Reshaping an antibody against a putative zinc ribbon protein

The surface our antibody covers is part helix and part loop: a patch of hydrophobic side chains, bordered by exposed backbone and a few polar residues. It belongs to a putative zinc ribbon domain-containing protein from the Parcubacteria group, and the sequence may represent just one domain.

Here is the target: MENQLCDSCSLPLTPDVVAPKNVTQWKLCKYCVKDETGEMWSREEILTGIRDHFFIADQGMAEDAAQRAAEEALKKMPAWKDAE

And here is the starting antibody Fv: VH: QVQLVQSGAEVKKPGASVKVSCKASGYSFIDSGVSWVRQAPGQGIEWMGWIFPRFDLTNYAQKVQGRVTMTTDRSTSTAYMDLRSLRSDDTAVYYCARVITRKKDPEGSPKRKDVWGQGTTVTVSS VL: DVVMTQSPLSLPVTLGQPASISCRSSQSGPNESESMNVNWFQQRPGQSPRRLIYKDSNRDSGVPDRFSGSGSGTDFTLKISRVEAEDVGFYYCMQALHLPYTFGGGTKVEIK

A model of the two together, with the target as the first chain:
Amino acid sequence: MENQLCDSCSLPLTPDVVAPKNVTQWKLCKYCVKDETGEMWSREEILTGIRDHFFIADQGMAEDAAQRAAEEALKKMPAWKDAE
Amino acid sequence: QVQLVQSGAEVKKPGASVKVSCKASGYSFIDSGVSWVRQAPGQGIEWMGWIFPRFDLTNYAQKVQGRVTMTTDRSTSTAYMDLRSLRSDDTAVYYCARVITRKKDPEGSPKRKDVWGQGTTVTVSS
Amino acid sequence: DVVMTQSPLSLPVTLGQPASISCRSSQSGPNESESMNVNWFQQRPGQSPRRLIYKDSNRDSGVPDRFSGSGSGTDFTLKISRVEAEDVGFYYCMQALHLPYTFGGGTKVEIK
Repeated sequence: MENQLCDSCSLPLTPDVVAPKNVTQWKLCKYCVKDETGEMWSREEILTGIRDHFFIADQGMAEDAAQRAAEEALKKMPAWKDAE
Repeated sequence: QVQLVQSGAEVKKPGASVKVSCKASGYSFIDSGVSWVRQAPGQGIEWMGWIFPRFDLTNYAQKVQGRVTMTTDRSTSTAYMDLRSLRSDDTAVYYCARVITRKKDPEGSPKRKDVWGQGTTVTVSS
Repeated sequence: DVVMTQSPLSLPVTLGQPASISCRSSQSGPNESESMNVNWFQQRPGQSPRRLIYKDSNRDSGVPDRFSGSGSGTDFTLKISRVEAEDVGFYYCMQALHLPYTFGGGTKVEIK
């Protein structure tokens, strides 16, 4: 059985990763909100985090390829798929 | 501890499809890319593509584009490679692999090495 | 696609002597300080490949220090300082900077 997913980064939302403070309409993990306010990070901040952590650091992709992969990932996310 | 275990050997006729599974254990499945490569008899290694499970992102080598689909099942930590319209030159051993690369890091965690499946022989013959 | 050209195709060596395998890419990295993120793999007879070197020169965990990688621009080298009997097999370079990732054609190392 699959748990609910973070609307911003697709992380499965277990009790220990659900955002403890969240002022948005989205279901979010704690990594996608600012701790003090419960507001989401900007699209650019989330994109940069995904690009650098998953595609550059772990996968070793060139920055331009990692940027494109991160953009494609965000286009699939409920919180980001309609943003331009 | 970290393992990739692949499904068993397959014998297929030209025009058929094959779906190879690759079950992962011992690491966070959704946060690492899974690569698929193949090695025809007496030949070198050919990269087929990869999938990144968290985002369901894929990239396929041009030679197999249009005939391959890579998928995952998060609930079973299993990656799949489905190759369609098989030809005799698709006869090969197929491997899945998790390869982690660190940016200019002289020494990572002791658990940061590549992991390969045992290989799945696919034979395509009339 | 980036083409990785590997030489020699066959490398007979004497036990205890050094061995060197060359790999040349059809493209350079984005600048002089960035490379093609070249990995080196060993495949012993009957086994799955195993990575020896990543990001040009970094030795993977558990890889003996007789293996070293070097290179810049388009030219990359794997060296074995003193070949042992267990080093028999095939060696492949692979660039992992640009998708699709691409392998060299392989080098067979054998004891003469």

Residues are numbered sequentially along each chain, without an antibody numbering scheme. Every structure here is a model, and every effect on binding is computed from those models rather than measured. We compare each mutant with the working design, the best one so far.

We begin with heavy-chain Ile100Met, where the isoleucine only grazes target Asp58. Predicted affinity is essentially unchanged. Methionine is just as peripheral, and although heavy-chain Thr101 gains a hydrogen bond to the backbone of target Ala57, we keep the starting design.

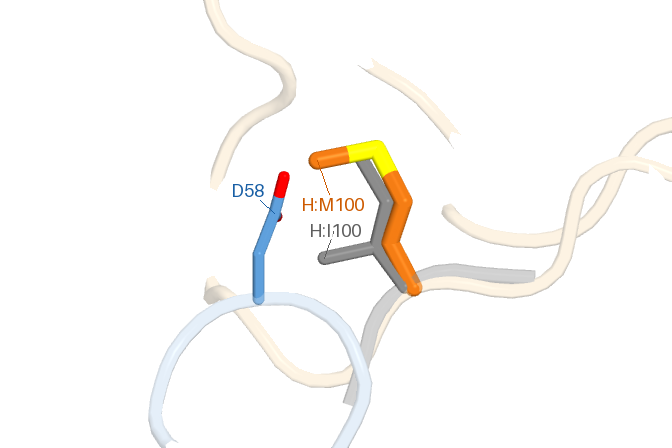
Heavy-chain Ile100Met beside target Asp58, with the old side chain gray, the new one orange and target residues blue. Dashes in these pictures mark polar contacts in a single prediction; a bond that most other predictions lack is treated as absent in the text.

Next is heavy-chain Leu57Thr. The leucine rests against target Phe55, Ala69 and Glu72. The mutant is expected to bind about equally well, so we leave it aside. Threonine trades target Phe55 for Ala73, and gains and losses elsewhere may cancel.

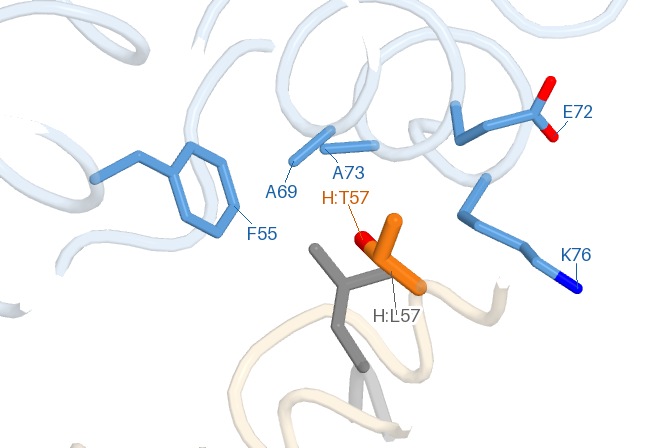
Heavy-chain Leu57Thr with target Phe55, Ala69, Glu72, Ala73 and Lys76.

Now take heavy-chain Gly33Leu/Phe55Arg/Ile100Val. Gly33 and Ile100 brush target Gln59 and Asp58, respectively, while the phenylalanine nestles among target Cys9, Ile50, Phe54, Phe55 and Ala73. Predicted affinity decreases sharply, and no reliable pose emerges. Putting a charge into that hydrophobic pocket is a plausible cause, though we cannot separate the three mutations.

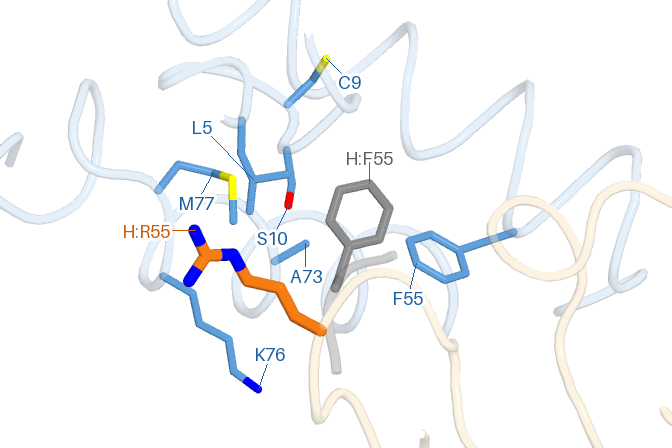
Heavy-chain Phe55Arg, overlaid on the working design's pose, near target Cys9, Phe55, Ala73 and Met77.

Heavy-chain Thr101Glu comes with light-chain Leu97Ile/Tyr101Ser. The threonine makes a backbone hydrogen bond to target Asp58 and touches Gly60, the leucine bonds similarly to target Ala62, and the tyrosine skims target Gln59 and Met61. The combination is predicted to weaken binding greatly. The complex cannot be modelled with confidence; repulsion between the glutamate and target Asp58 is one possibility.

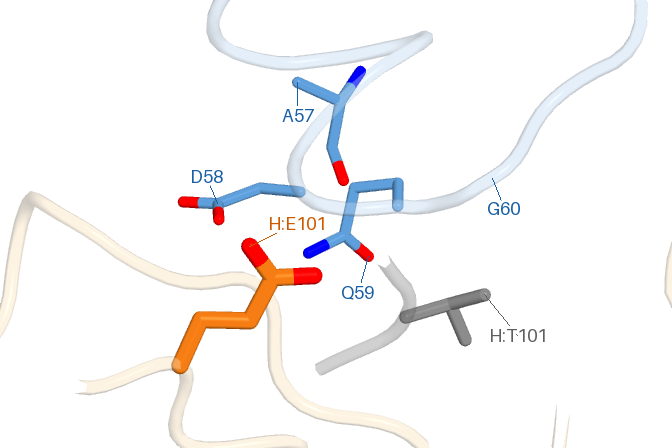
Heavy-chain Thr101Glu, overlaid on the working design's pose, beside target Ala57, Asp58, Gln59 and Gly60.

Consider heavy-chain Ser32Gly, in CDR-H1, where serine makes only glancing contact with target Gln59. This mutant is expected to be a much stronger binder, and it becomes the working design. Glycine itself hardly touches the target, but the backbones of heavy-chain Asp31 and Gly33 now hydrogen-bond to target Gln59, and heavy-chain Phe52 reaches target Met61, while a few other contacts lapse. Glycine may let the loop settle more comfortably. Still, the same Gln59 bonds appeared with Leu57Thr without benefit, so they are unlikely to be the whole explanation.

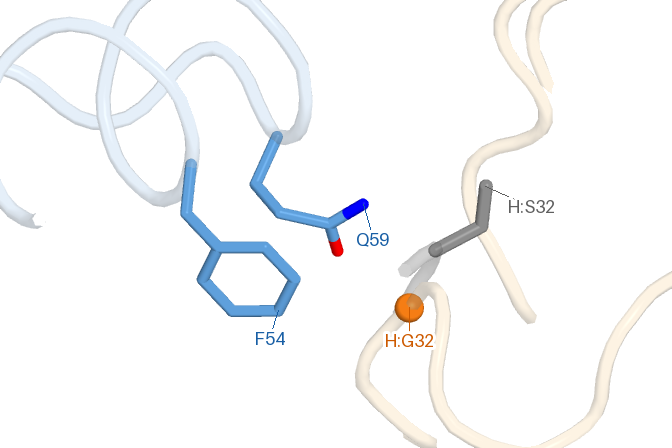
Heavy-chain Ser32Gly with target Phe54 and Gln59.

With Gly32 in place, we try heavy-chain Phe52Met/Leu57Gly and light-chain Glu34Phe. Phe52 lies against target Phe54, Phe55, Gln59 and Met61, Leu57 meets target Ala69 and Glu72, and Glu34 sits near the like-charged target Glu63. Predicted affinity decreases steeply. Methionine retains only the target phenylalanines, and neither other new residue makes a lasting contact. Lost packing probably outweighs any relief of repulsion.

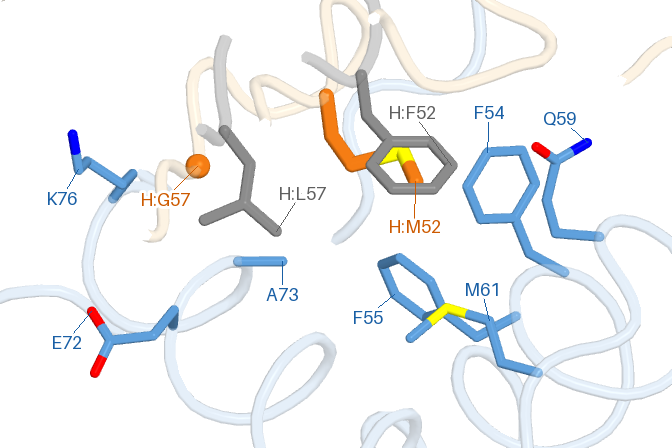
Heavy-chain Phe52Met/Leu57Gly with target Phe54, Phe55, Gln59, Met61 and Glu72.

Heavy-chain Leu57Val shortens that same side chain lying over target Ala69 and Glu72. The predicted effect on binding is negligible, and leucine stays. Valine touches target Glu72 and Ala73, while heavy-chain Asp56 gains a salt bridge to target Lys76. As with threonine, a smaller branched residue seems sufficient here.

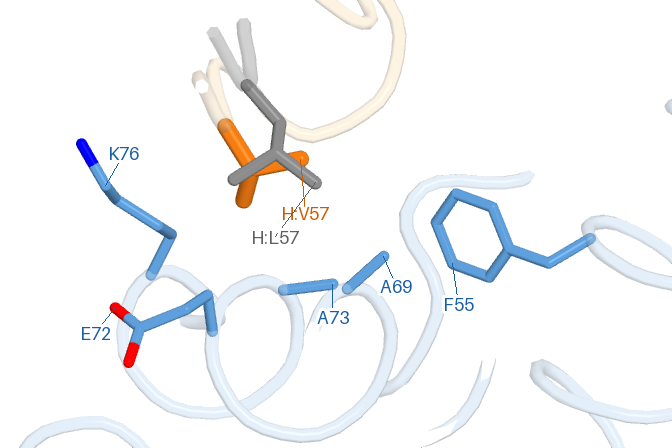
Heavy-chain Leu57Val with target Phe55, Ala69, Glu72, Ala73 and Lys76.

Heavy-chain Phe52Tyr adds a hydroxyl to the ring that contacts target Phe54, Phe55, Gln59 and Met61. We expect a far weaker binder. The pose shifts, tyrosine keeps only target Phe54, and the CDR-H1 bonds to target Gln59 disappear. This snug, largely nonpolar site probably has no room or partner for a hydroxyl.

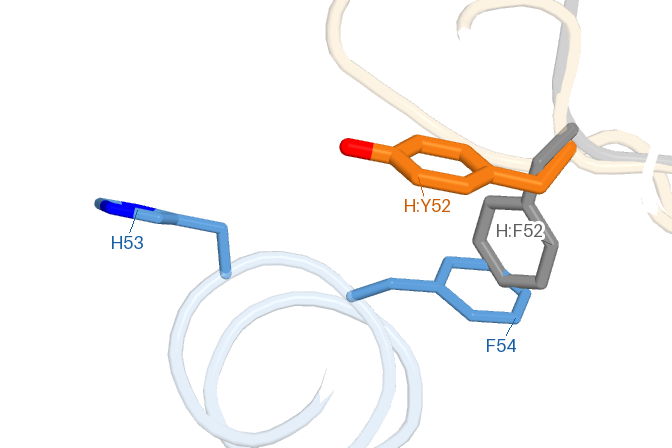
Heavy-chain Phe52Tyr, with the earlier binder overlaid on the new pose, near target His53 and Phe54.

Now we take heavy-chain Gly33Leu on its own. The glycine's backbone hydrogen-bonds to target Gln59. The mutation is predicted to weaken binding. That bond survives, but heavy-chain Trp50 loses target Met61 and heavy-chain Phe55 loses target Ile50, suggesting that the added bulk unsettles nearby packing.

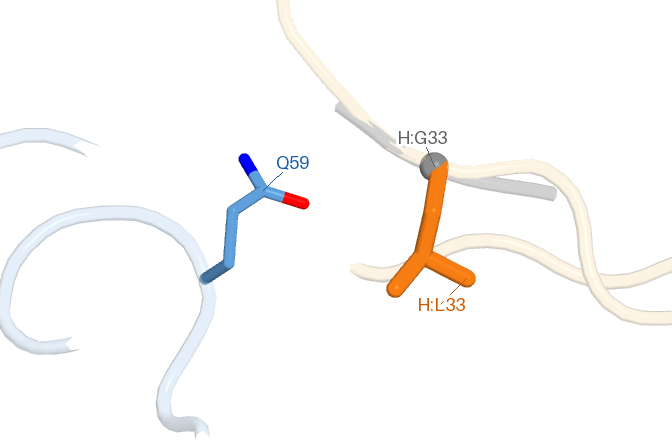
Heavy-chain Gly33Leu beside target Gln59.

Heavy-chain Trp50Tyr/Arg54Lys/Phe55Met brings us to CDR-H2. Trp50 touches target Met61. Arg54 hydrogen-bonds to target Cys9 and Ser10 and leans on Leu11 and Phe54, while the phenylalanine occupies the pocket, now reaching target Met77 too. Predicted affinity decreases heavily, with no trustworthy pose. Each substitution is fairly conservative, but together they may remove too much packing and hydrogen bonding.

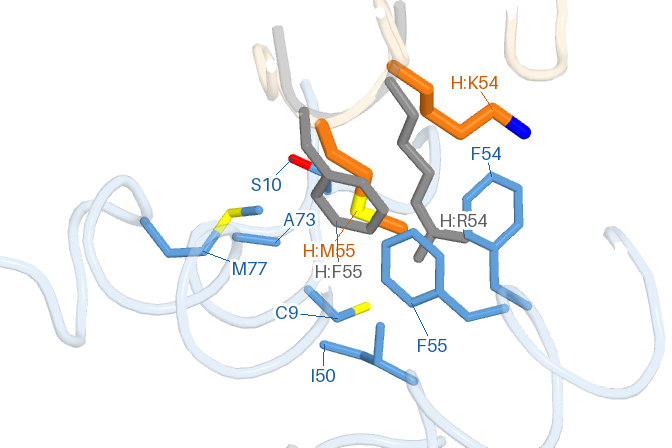
Heavy-chain Arg54Lys/Phe55Met with target Cys9, Ser10, Ile50, Phe54, Phe55 and Met77.

Heavy-chain Phe55Gly removes the ring held among target Ser10, Ile50, Phe54, Phe55, Ala73 and Met77. This alone is predicted to weaken binding severely. No convincing pose remains, which suggests that filling this pocket anchors the antibody.

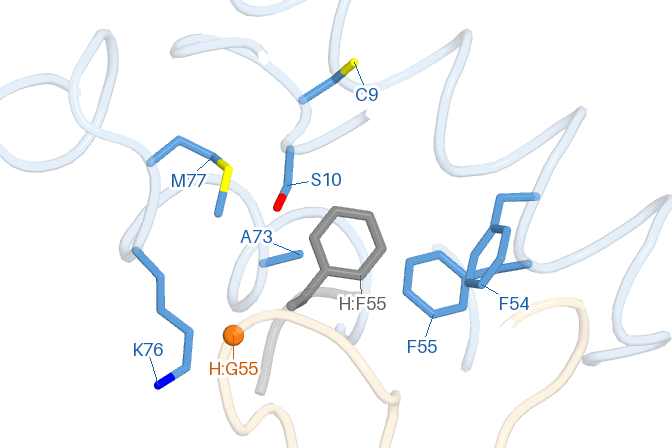
Heavy-chain Phe55Gly, overlaid on the working design's pose, near target Phe54, Phe55, Ala73 and Met77.

We turn to heavy-chain Gly32Glu/Trp50Arg with light-chain Tyr101Ser. Gly32 lightly touches target Phe54 and Gln59, Trp50 rests on target Met61, and Tyr101 grazes target Met61 and Ala65. The mutant is expected to be a much weaker binder. Glutamate and arginine make only faint contacts, serine makes no steady one, and the CDR-H1 bonds to target Gln59 are lost. Both the loop's shape and the aromatic cover over target Met61 may suffer.

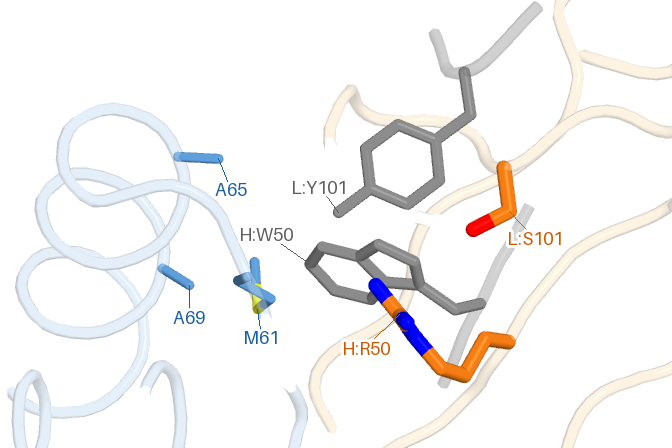
Heavy-chain Trp50Arg and light-chain Tyr101Ser with target Met61, Ala65 and Ala69.

Heavy-chain Arg54Pro replaces the residue that hydrogen-bonds to target Cys9 and Ser10 and lies along Leu11 and Phe54. Here we see a large decrease in predicted affinity, and the pose becomes uncertain. Proline lacks arginine's reach, cannot donate a hydrogen bond and restricts the backbone; any of these could matter.

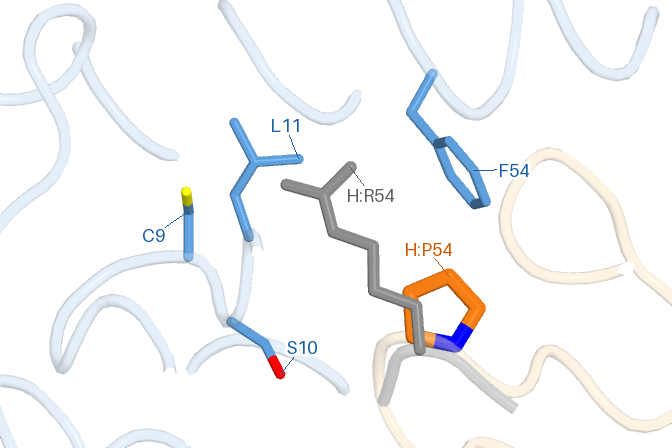
Heavy-chain Arg54Pro, overlaid on the working design's pose, near target Cys9, Ser10, Leu11 and Phe54.

In light-chain Leu97Ile, the original leucine now just brushes target Ala62 and Ala65. Predicted affinity holds steady, and we keep leucine. Isoleucine sits more firmly against target Ala62, but this edge of the interface seems to accept either shape.

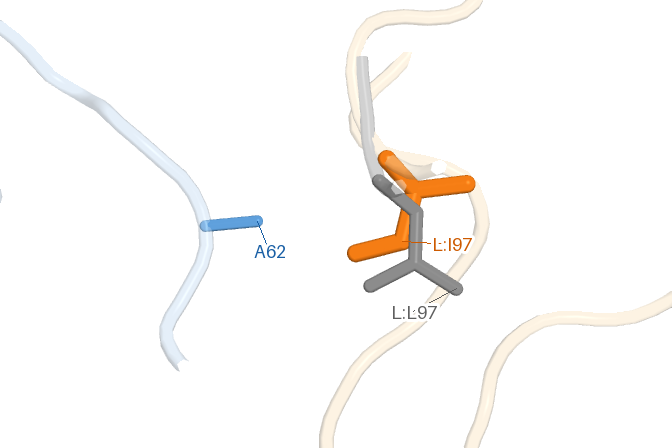
Light-chain Leu97Ile beside target Ala62.

Next, heavy-chain Gly32Leu/Gly33Asp is paired with light-chain Asn37Gln. Both glycines adjoin target Gln59, with Gly33 hydrogen-bonded to it, and the asparagine bonds to the backbone of target Gly60 and touches Ala62. These mutations are predicted to weaken binding substantially. Neither glycine replacement holds a contact, and glutamine keeps only target Ala62. A new salt bridge from heavy-chain Arg102 to target Asp58 apparently cannot compensate.

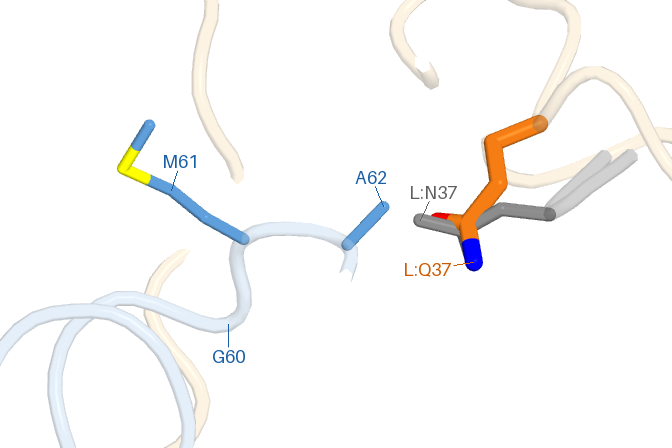
Light-chain Asn37Gln with target Gly60, Met61 and Ala62.

Now consider heavy-chain Asp31Gly/Phe55Trp/Arg112Tyr. Asp31 bonds to target Gln59 through its backbone, the phenylalanine fills the hydrophobic pocket, and Arg112, in CDR-H3, has no stable contact with the target. The combination is predicted to strengthen binding, and we adopt it as the working design. Gly31 preserves the backbone bond. Tryptophan still packs against target Ile50, Phe54, Phe55, Ala73 and Met77 and adds a hydrogen bond to the backbone of Cys9, as its ring NH allows. Tyr112 lies on target Ala57 and Gly60 and hydrogen-bonds to the backbone of Ile56 and Ala57. Both aromatics plausibly help by combining packing with polar bonds, but no mutant separates the three contributions.

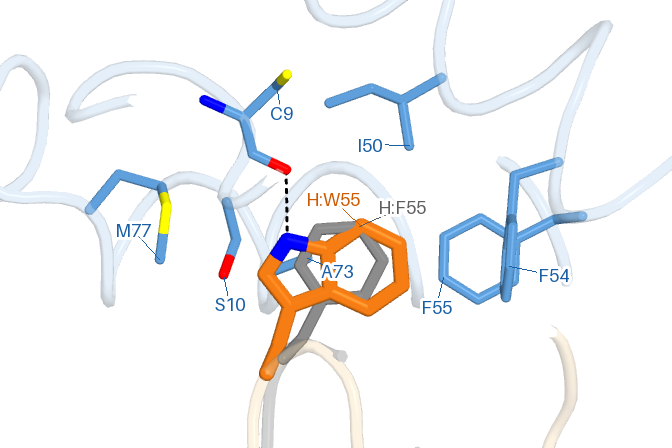
Heavy-chain Phe55Trp with target Cys9, Ser10, Ile50, Phe54, Phe55, Ala73 and Met77.

Light-chain Ala96Ser alters a residue at the fringe of target Ala62. Binding is predicted to stay much the same, so alanine remains. Serine is equally marginal, and its hydroxyl seems to find no partner on the target.

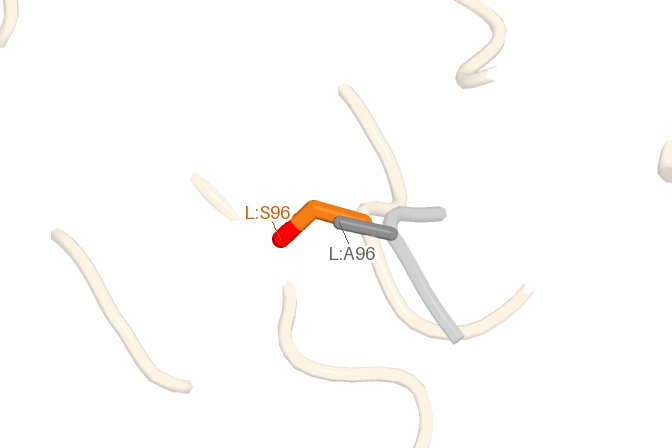
Light-chain Ala96Ser, with no target residue near enough to be drawn.

The best design overall therefore carries heavy-chain Asp31Gly/Ser32Gly/Phe55Trp/Arg112Tyr and the original light chain. Its interface is modelled with confidence, and it is expected to be a much stronger binder than our starting antibody.

Here is its sequence: VH: QVQLVQSGAEVKKPGASVKVSCKASGYSFIGGGVSWVRQAPGQGIEWMGWIFPRWDLTNYAQKVQGRVTMTTDRSTSTAYMDLRSLRSDDTAVYYCARVITRKKDPEGSPKYKDVWGQGTTVTVSS VL: DVVMTQSPLSLPVTLGQPASISCRSSQSGPNESESMNVNWFQQRPGQSPRRLIYKDSNRDSGVPDRFSGSGSGTDFTLKISRVEAEDVGFYYCMQALHLPYTFGGGTKVEIK

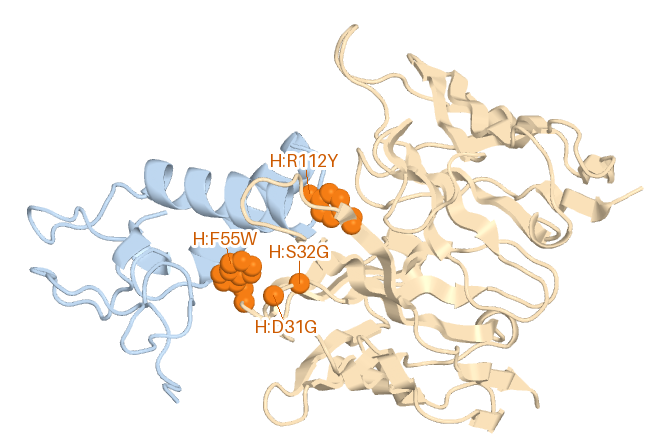
The whole final complex, with the target pale blue, the antibody pale orange and side chains that differ from the start as orange spheres.

So what does this target want? The predictions favor an interface centered on CDR-H2. Heavy-chain position 55 calls for a large aromatic, phenylalanine or tryptophan, in the pocket formed by target Ile50, Phe54, Phe55, Ala73 and Met77. Heavy-chain position 52 favors phenylalanine, and heavy-chain Arg54 is worth keeping against the target's Cys9 to Leu11 loop.

Around that core, they favor glycine at heavy-chain positions 32 and 33, where backbone approaches target Gln59. Heavy-chain Gly31 and Tyr112, the latter reaching target Ile56 and Ala57, are supported only in combination with Trp55. Heavy-chain positions 57 and 100 and light-chain positions 96 and 97 tolerate the modest swaps we tried.

The changes to avoid, by these predictions, are emptying the pocket at heavy-chain 55, adding a hydroxyl at 52, placing proline at 54 and adding bulk at 33. New charges beside the target's hydrophobic patch also look risky, though we only saw them alongside other mutations.